# Antibody Fv mutations at the YfgJ interface

The target is the YfgJ protein: MEIQCPHCQQPVEVNATVARCEHCQQDITLEARCPDCHQPLQVLKACGAVDYFCQNGHGLISKKRVEFVPQ

The starting Fv, numbered sequentially along each chain: VH: DVQLQESGPGLVKPSQSLSLTCSVTGYSIDSGYMWNWIRQFPGNKLEWMGYIFKKEIRNYNPSLKNRVSITRDTSKNQFFLKLNSVTAEDTARYYCTRSDRKIMYWGQGTLVTVSA VL: DIVMTQSQKFMSTSVGDRVSITCKASQNIFNHVAWYQQKPGQSPKLLIYSASKRFTGVPDRFTGSGSGTDFTLTINNMKSEDLADYFCQQHFLGPWTFGAGTKLELK

Here is the predicted structure of the unmutated complex.
Amino acid sequence: MEIQCPHCQQPVEVNATVARCEHCQQDITLEARCPDCHQPLQVLKACGAVDYFCQNGHGLISKKRVEFVPQ
Amino acid sequence: DVQLQESGPGLVKPSQSLSLTCSVTGYSIDSGYMWNWIRQFPGNKLEWMGYIFKKEIRNYNPSLKNRVSITRDTSKNQFFLKLNSVTAEDTARYYCTRSDRKIMYWGQGTLVTVSA
Amino acid sequence: DIVMTQSQKFMSTSVGDRVSITCKASQNIFNHVAWYQQKPGQSPKLLIYSASKRFTGVPDRFTGSGSGTDFTLTINNMKSEDLADYFCQQHFLGPWTFGAGTKLELK
């Protein structure tokens, strides 16, 4: 998904809870949120993979559906 | 297809603990689904009690948080309900279910009566 | 907790009728509603999820509609096998909550 960099306002493609803005060379921290209820997702890391889990009963959320919100 | 079957004592005395087993066939409980307990009171009211998920992640109905515990044994493909300090108001038919964000599959339910 | 209200506890109907069962949520839950059918001595069975999508094997005479706070389950061409209790359930936020149910009875 595309966001505006909180430092320089340029567009940045993000797909994780950390991204790097190539325009201003700063790291961006993001919160993963559920697309169904908009609440924070639990981030589950195992064996080089990352799962996103919604505790409100929406289950595992594919990375394509995750809402990444700058913190 | 997934199948769920509840088992356990049908009669429990007040102040004791209620313990139930859900035996699951056709699908592994160590999966990307939530494994729930739901109960139905006399008069048909339904109450979600909680779930267990992989990595021992649990979520409980706040109204029951201090009395309810859900655990699992993946080697037996079973998950369990424990409800402490029961009263007659805990008399209900108890269901185990599997859910994702859209769909829920239900067991047959087992009646538990709490009586002196 | 999100309260799901089914204002009709009982509904009298006849075979062939169109029946509408309503459910109101205490807050906006978008389309996160499921409908269940329960016959005597049986577990609840899923009919509709996401407010309007029929579960596999559910006859097309069952339709779900609504969004936000007001939801309806409609049975077109009522059959005797449709006599049951019907429950709505929200799956927007935990704890998941159910309506008190609506019982369909023959006139």

Every structure and effect described here comes from computational prediction of the interface, and none is measured.

## Heavy Y51→R / light H91→N

This variant is predicted to bind much more weakly than the starting Fv, which remains the parent sequence. In the parent, heavy Y51 in CDR-H2 lies against target F53 and Q55 and hydrogen-bonds to the Q55 backbone, while light H91 in CDR-L3 makes a backbone hydrogen bond to target H58. The variant has no reliable pose, but arginine plausibly suits this partly hydrophobic site less well than an aromatic ring.

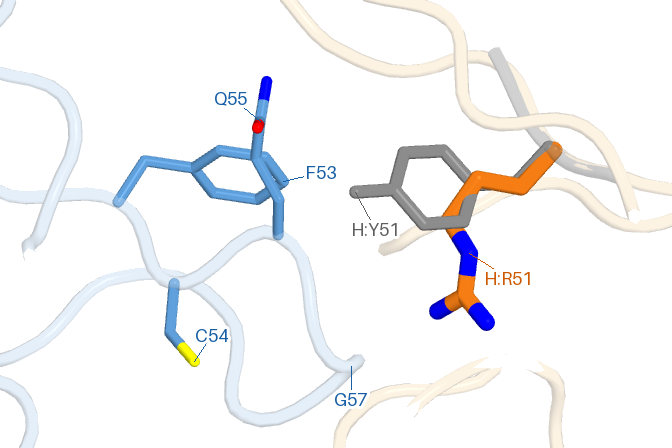
Heavy Y51→R is overlaid on the parent pose near target F53 and Q55, with the old side chain gray, the new one orange and target residues blue. These views use one predicted model apiece and draw its polar contacts as dashes; the text counts only contacts that most of the models share.

## Heavy F53→V / heavy K54→L

These CDR-H2 mutations are predicted to diminish binding greatly. The parent's heavy F53 rests on target F53 and L60, and heavy K54 forms a salt bridge with target D51. The new contacts are uncertain, although valine offers less surface than phenylalanine and leucine cannot pair with a carboxylate.

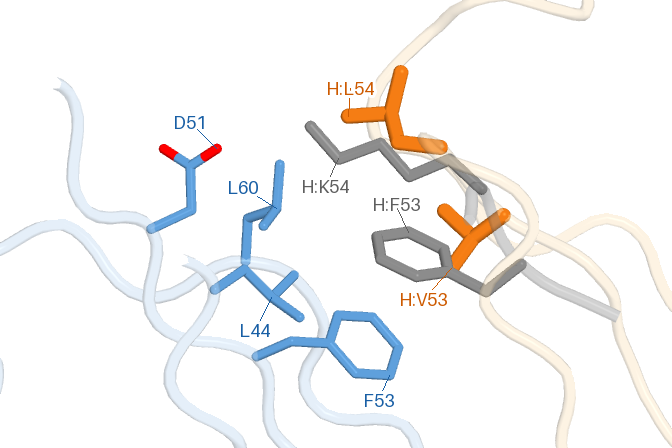
Heavy F53→V / heavy K54→L is shown with target D51, F53 and L60.

## Heavy R101→Q / light G94→T

Predicted binding is essentially unchanged, and the parent sequence is kept. Glutamine at heavy 101 in CDR-H3 preserves the contact with target H58 and removes a positive charge near target R65. Light T94 keeps the backbone hydrogen bond to target N56 and adds further hydrogen bonding and packing there, and light L93 now touches N56 too. These favorable-looking contacts do not explain the lack of gain.

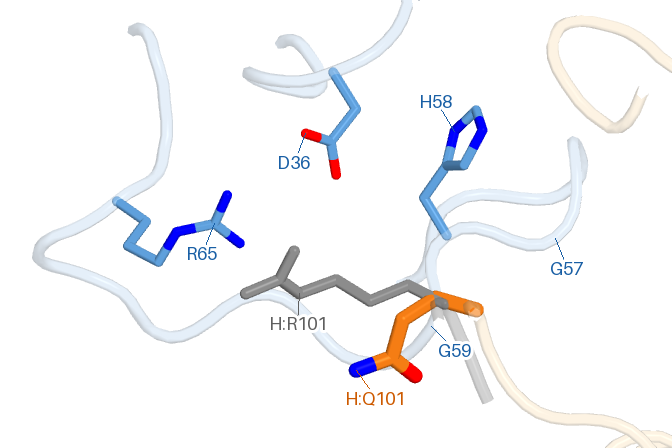
Heavy R101→Q is shown with target D36, H58 and R65.

## Heavy F53→D / light F92→D

The double aspartate variant is predicted to bind far more weakly and cannot be placed with confidence. It removes the heavy-chain ring that meets target F53 and L60 and the CDR-L3 ring that meets target C37. Carboxylates are costly to take out of water, so they probably make poor partners for these nonpolar surfaces.

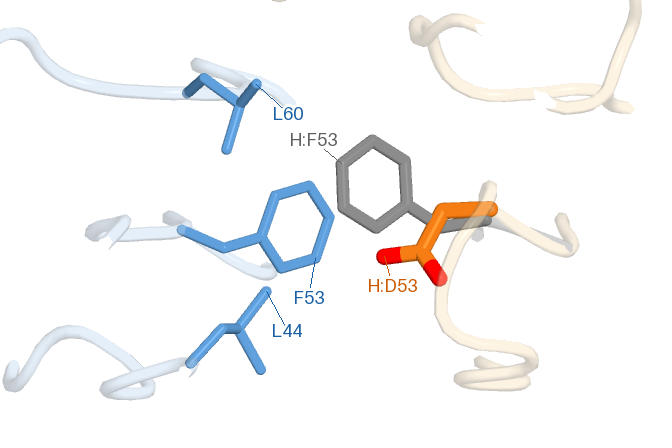
Heavy F53→D is overlaid on the parent pose near target L44, F53 and L60.

## Heavy F53→N / light F92→L

This pair is predicted to diminish binding sharply, leaving no dependable pose. Leucine could still offer target C37 a hydrophobic partner, whereas a small, polar asparagine is unlikely to cover target F53 and L60 as the ring does. The heavy mutation is the likelier cause, though it is not tested alone.

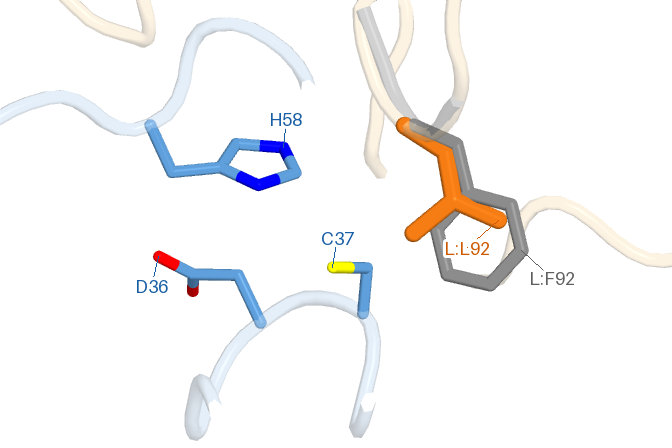
Light F92→L is overlaid on the parent pose near target D36, C37 and H58.

## Heavy G32→V / heavy R101→M

The variant is predicted to bind more weakly. In the parent, heavy G32 in CDR-H1 only grazes target L60, and heavy R101 lies against target H58. Valine restricts the backbone and methionine removes a charge, but without a trustworthy pose the cause stays open.

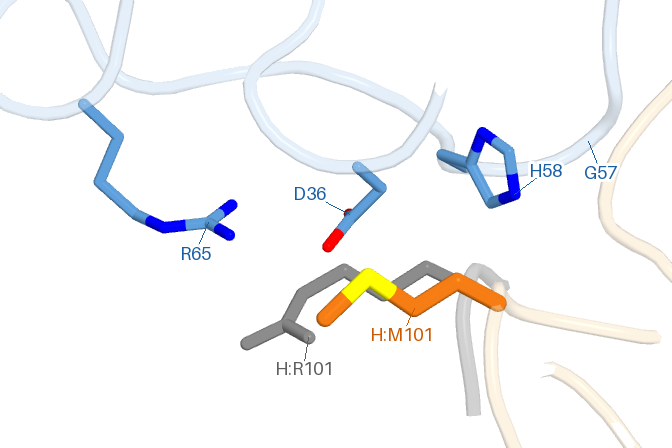
Heavy R101→M is shown with target D36, H58 and R65.

## Heavy Y51→H / heavy I57→N / light G94→K

Together these mutations are predicted to diminish binding greatly. Heavy I57 in CDR-H2 normally touches target Q42, L44 and F53, sharing that last residue with heavy Y51. More polar side chains at both positions may erode this packing, while light K94 brings bulk and charge to a position that bonds to target N56. The resulting arrangement is unresolved.

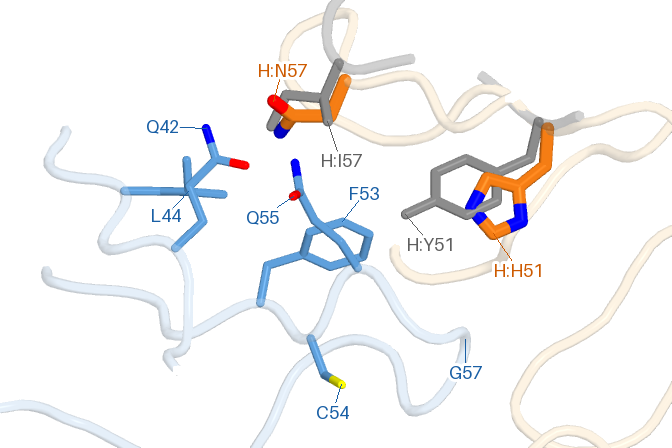
Heavy Y51→H / heavy I57→N is overlaid on the parent pose near target Q42, L44, F53 and Q55.

## Heavy I57→L / heavy D100→T

With this pair, the Fv is predicted to bind more weakly, and its placement is uncertain. Leucine is hydrophobic but branches differently from isoleucine, which may matter against target L44 and F53. Heavy D100 only brushes target G57, so any effect of threonine might come through the shape of CDR-H3.

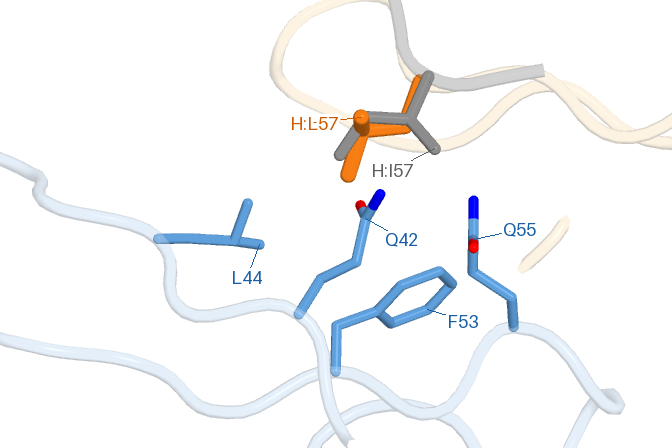
Heavy I57→L is shown with target Q42, L44 and F53.

## Heavy Y51→L / heavy R101→Y

This variant is predicted to bind much more weakly. Leucine lacks both the ring that heavy Y51 sets against target F53 and a hydroxyl to offer the target Q55 backbone, a plausible source of the loss. No reliable pose shows whether heavy Y101 can take over arginine's contact with target H58.

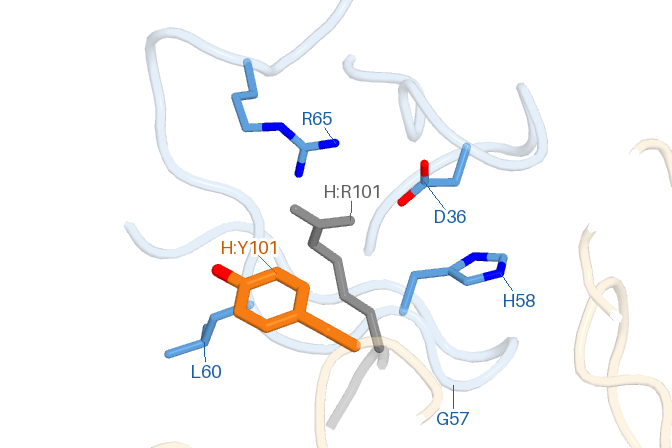
Heavy R101→Y is shown with target D36, H58 and R65.

## Heavy M34→F / light G94→L

These mutations are predicted to boost binding, and both enter the parent sequence. Heavy F34 in CDR-H1 keeps methionine's contacts with target F53 and G57 and also reaches G59. Glycines leave backbone exposed, which may suit a flat ring. Light L94 retains the backbone hydrogen bond to target N56 and adds packing against Q55 and N56.

Elsewhere, light F30 gains contact with target H38. Heavy K54 loses its salt bridge to target D51, heavy N59 its hydrogen bond to target Q55, and heavy Y51 its packing on Q55. The new packing appears to outweigh these losses.

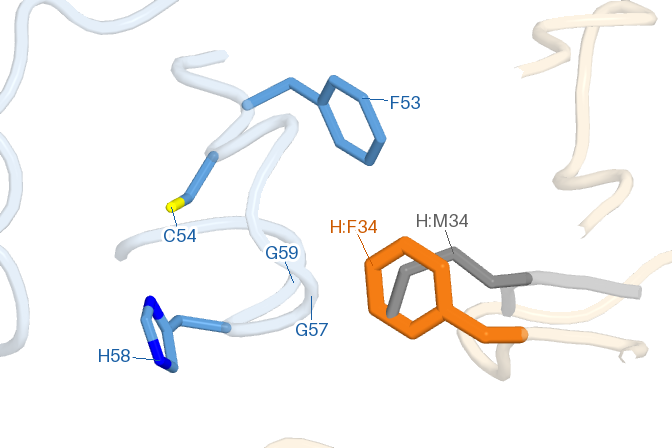
Heavy M34→F is shown with target F53, G57 and G59.

## Heavy G32→E / light F92→L

The variant is predicted to bind more tightly and becomes the parent sequence. Heavy G32 has no stable target contact, whereas glutamate reaches target L60, presumably with the nonpolar stem of its side chain. Light L92 keeps the contact with target C37, so a ring seems unnecessary there. Neither mutation can be credited alone.

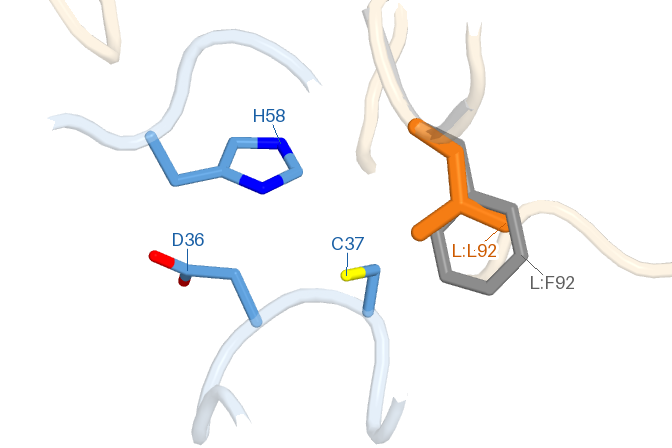
Light F92→L is shown with target D36, C37 and H58.

## Heavy E32→Y / light L93→P / light L94→P

This combination is predicted to diminish binding severely, with no credible pose. In the parent, heavy E32 touches target L60, light L93 touches target Q39, and light L94 covers target Q55 and N56. Consecutive prolines may distort CDR-L3 and disrupt its backbone hydrogen bond to N56, and the bulky tyrosine may also contribute.

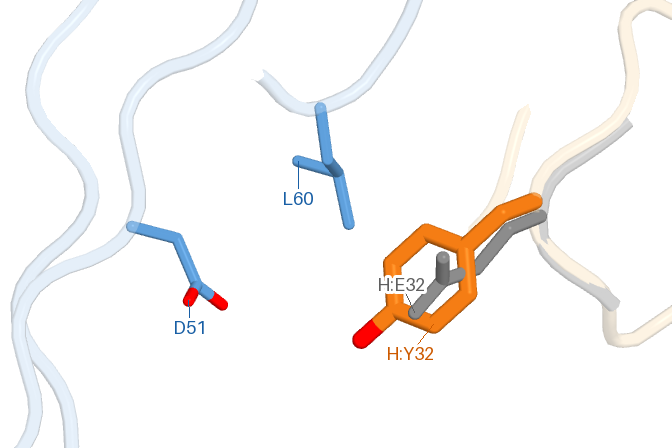
Heavy E32→Y is overlaid on the parent pose near target D51 and L60.

## Heavy Y33→D / heavy R101→G / light H32→Y

The Fv is predicted to bind far more weakly, and its new contacts are unclear. In this parent, heavy R101 forms a salt bridge with target D36 and touches H58, while light H32 in CDR-L1 packs against D36 and bonds to its backbone. Changing both may leave D36 poorly held. Heavy Y33 has no stable target contact but could support its own loop.

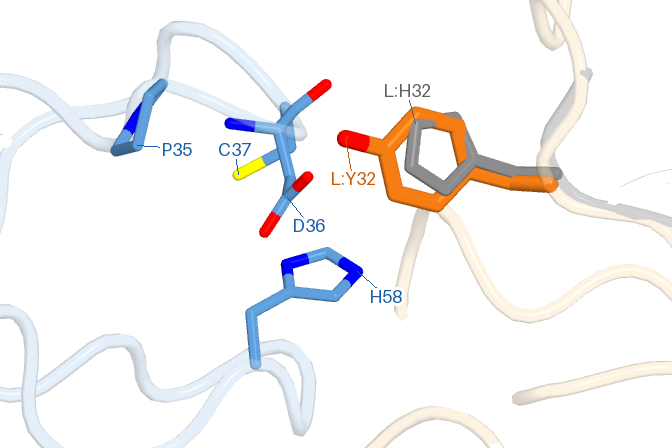
Light H32→Y is overlaid on the parent pose near target P35, D36 and C37.

## Heavy F53→L / heavy R101→Y

These mutations are predicted to diminish binding greatly. Tyrosine cannot reproduce the heavy R101 salt bridge to target D36, and leucine, although hydrophobic, may fit target F53 and L60 less well than a ring. The pose is too uncertain to separate these explanations.

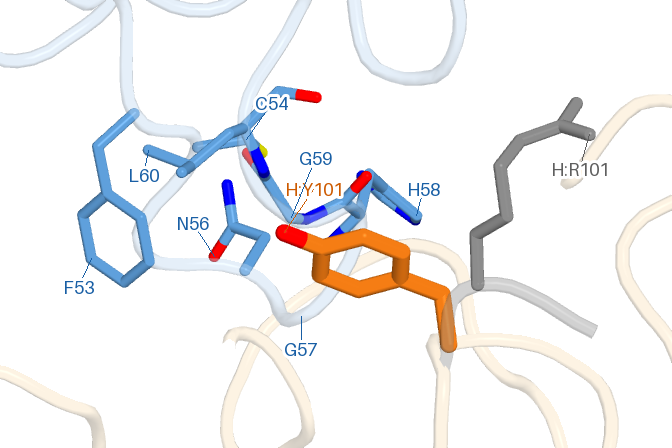
Heavy R101→Y is overlaid on the parent pose near target G57, H58 and G59.

## Heavy S99→K / heavy K102→R / light H91→I

This variant is predicted to bind more tightly, and all three mutations join the parent sequence. Two CDR-H3 positions that lacked stable contacts now engage: heavy K99 hydrogen-bonds to the target G57 backbone, and heavy R102 forms a salt bridge with target D36. Longer basic side chains probably supply the necessary reach.

Light I91 only skims target N56 and H58 and gives up the backbone hydrogen bond to H58, which light L92 now makes. Light L93 gains contact with target C37, while heavy R101 no longer rests on target H58.

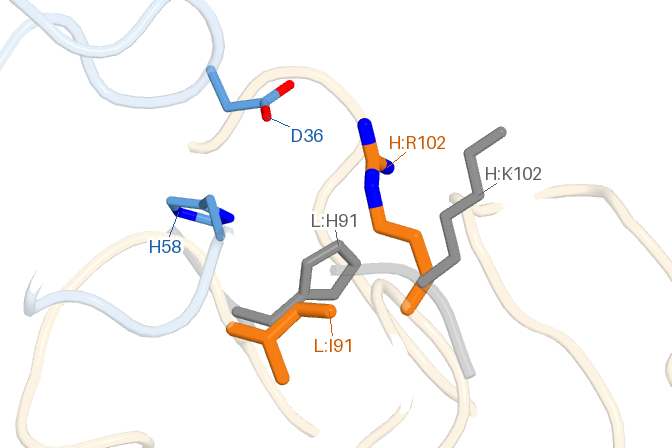
Heavy K102→R / light H91→I is shown with target D36 and H58.

## Light F30→W / light I91→Y / light L94→F

With these larger aromatics, the Fv is predicted to bind much more weakly. Light W30 still meets target H38, and light F94 holds target N56 but loses Q55. Light Y91 takes the backbone bond to target H58 from light L92.

The heavy K99 bond to target G57 and the heavy R102 salt bridge to target D36 both disappear. Heavy R101 regains target D36 and H58, and heavy N59 bonds to target Q55, apparently without compensating. The added bulk may unsettle the neighboring CDR-H3.

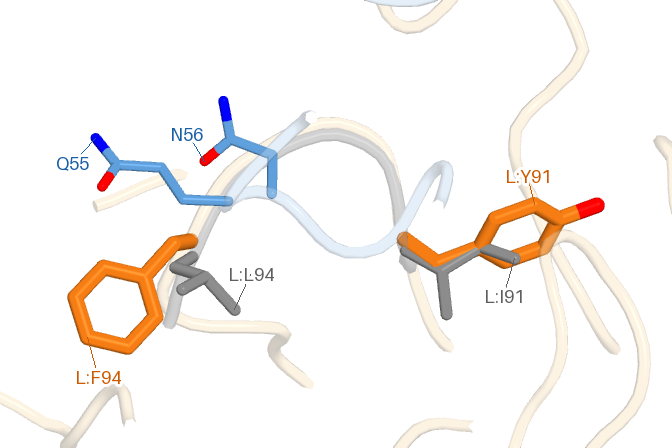
Light I91→Y / light L94→F is shown with target Q55 and N56.

## Heavy R101→Q / light L92→Q

The two glutamines are predicted to diminish binding sharply. Heavy Q101 removes the charge near target R65 and bonds to the target H58 backbone. Light Q92 still touches target C37 and bonds to its backbone, but the backbone bond to H58 passes to light I91, and light L93 leaves C37. Poorer hydrophobic cover of C37 may contribute, though the contacts hardly explain so large a loss.

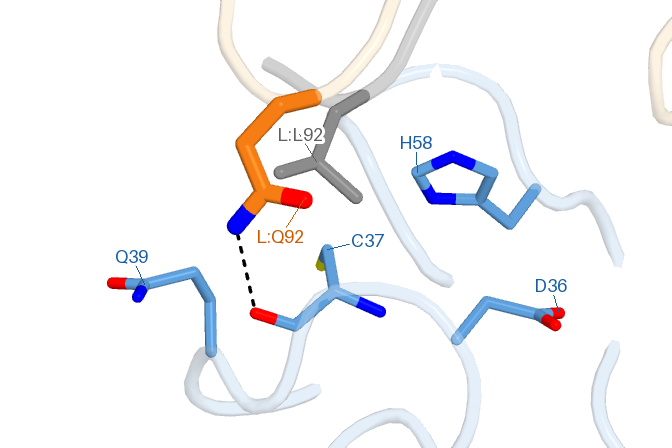
Light L92→Q is shown with target C37, Q39 and H58.

## Heavy Y51→K / heavy F53→T / light F30→M

This variant is predicted to bind far more weakly and has no well-defined pose, so the parent sequence stands. It removes both CDR-H2 rings that meet target F53, along with the CDR-L1 ring on target H38. The replacements probably cannot supply the same broad packing surfaces.

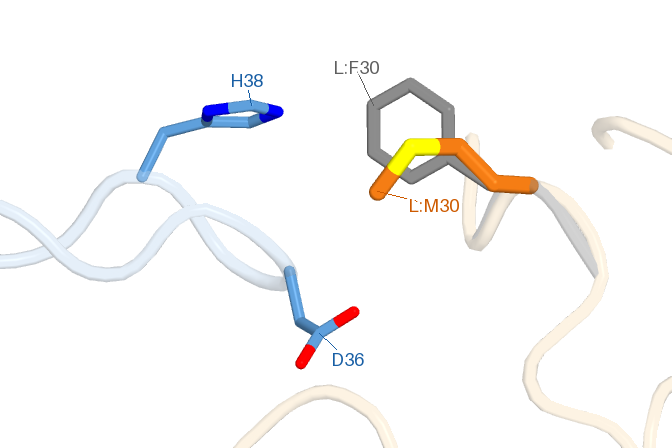
Light F30→M is overlaid on the parent pose near target D36 and H38.

## The final sequence and what YfgJ favors

The best design is predicted to bind far more tightly than the starting Fv. It carries heavy G32→E / M34→F / S99→K / K102→R and light H91→I / F92→L / G94→L.

Final sequence: VH: DVQLQESGPGLVKPSQSLSLTCSVTGYSIDSEYFWNWIRQFPGNKLEWMGYIFKKEIRNYNPSLKNRVSITRDTSKNQFFLKLNSVTAEDTARYYCTRKDRRIMYWGQGTLVTVSA VL: DIVMTQSQKFMSTSVGDRVSITCKASQNIFNHVAWYQQKPGQSPKLLIYSASKRFTGVPDRFTGSGSGTDFTLTINNMKSEDLADYFCQQILLLPWTFGAGTKLELK

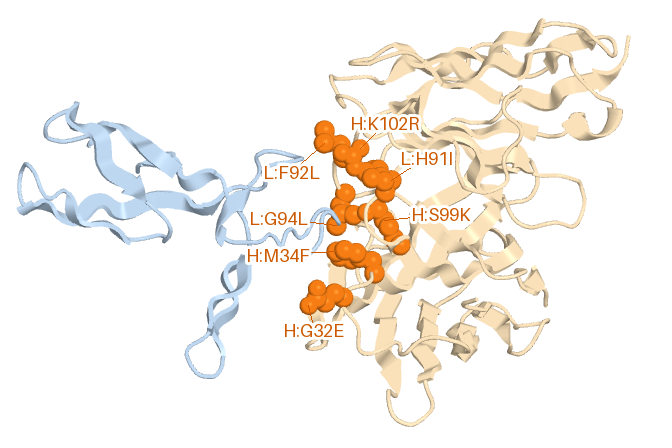
The final complex shows YfgJ in pale blue and the Fv in pale orange, with side chains that differ from the start as orange spheres.

Every variant combines mutations, so the preferences at single positions are inferences. The predictions favor a hydrophobic cluster around target F53, L44 and L60, built from aromatic heavy F34, Y51 and F53 and branched heavy I57, with heavy E32 also touching L60. In the light chain, they favor leucines at 92 and 93 against target C37, leucine at 94 against target Q55 and N56, and a ring at 30 against target H38. Light W96, never varied, holds target N56 and G57.

Polar contacts complete the modelled interface. Long, basic heavy K99 and R102 reach the target G57 backbone and D36 respectively, light H32 lies against target D36, and heavy K55 pairs with target D51.

The predictions argue against replacing heavy Y51 or F53, putting polar side chains at light 92, and introducing prolines or several larger aromatics into CDR-L3. Heavy R101 also seems best retained: despite its like charge near target R65, no variant that replaces it is predicted to bind more tightly.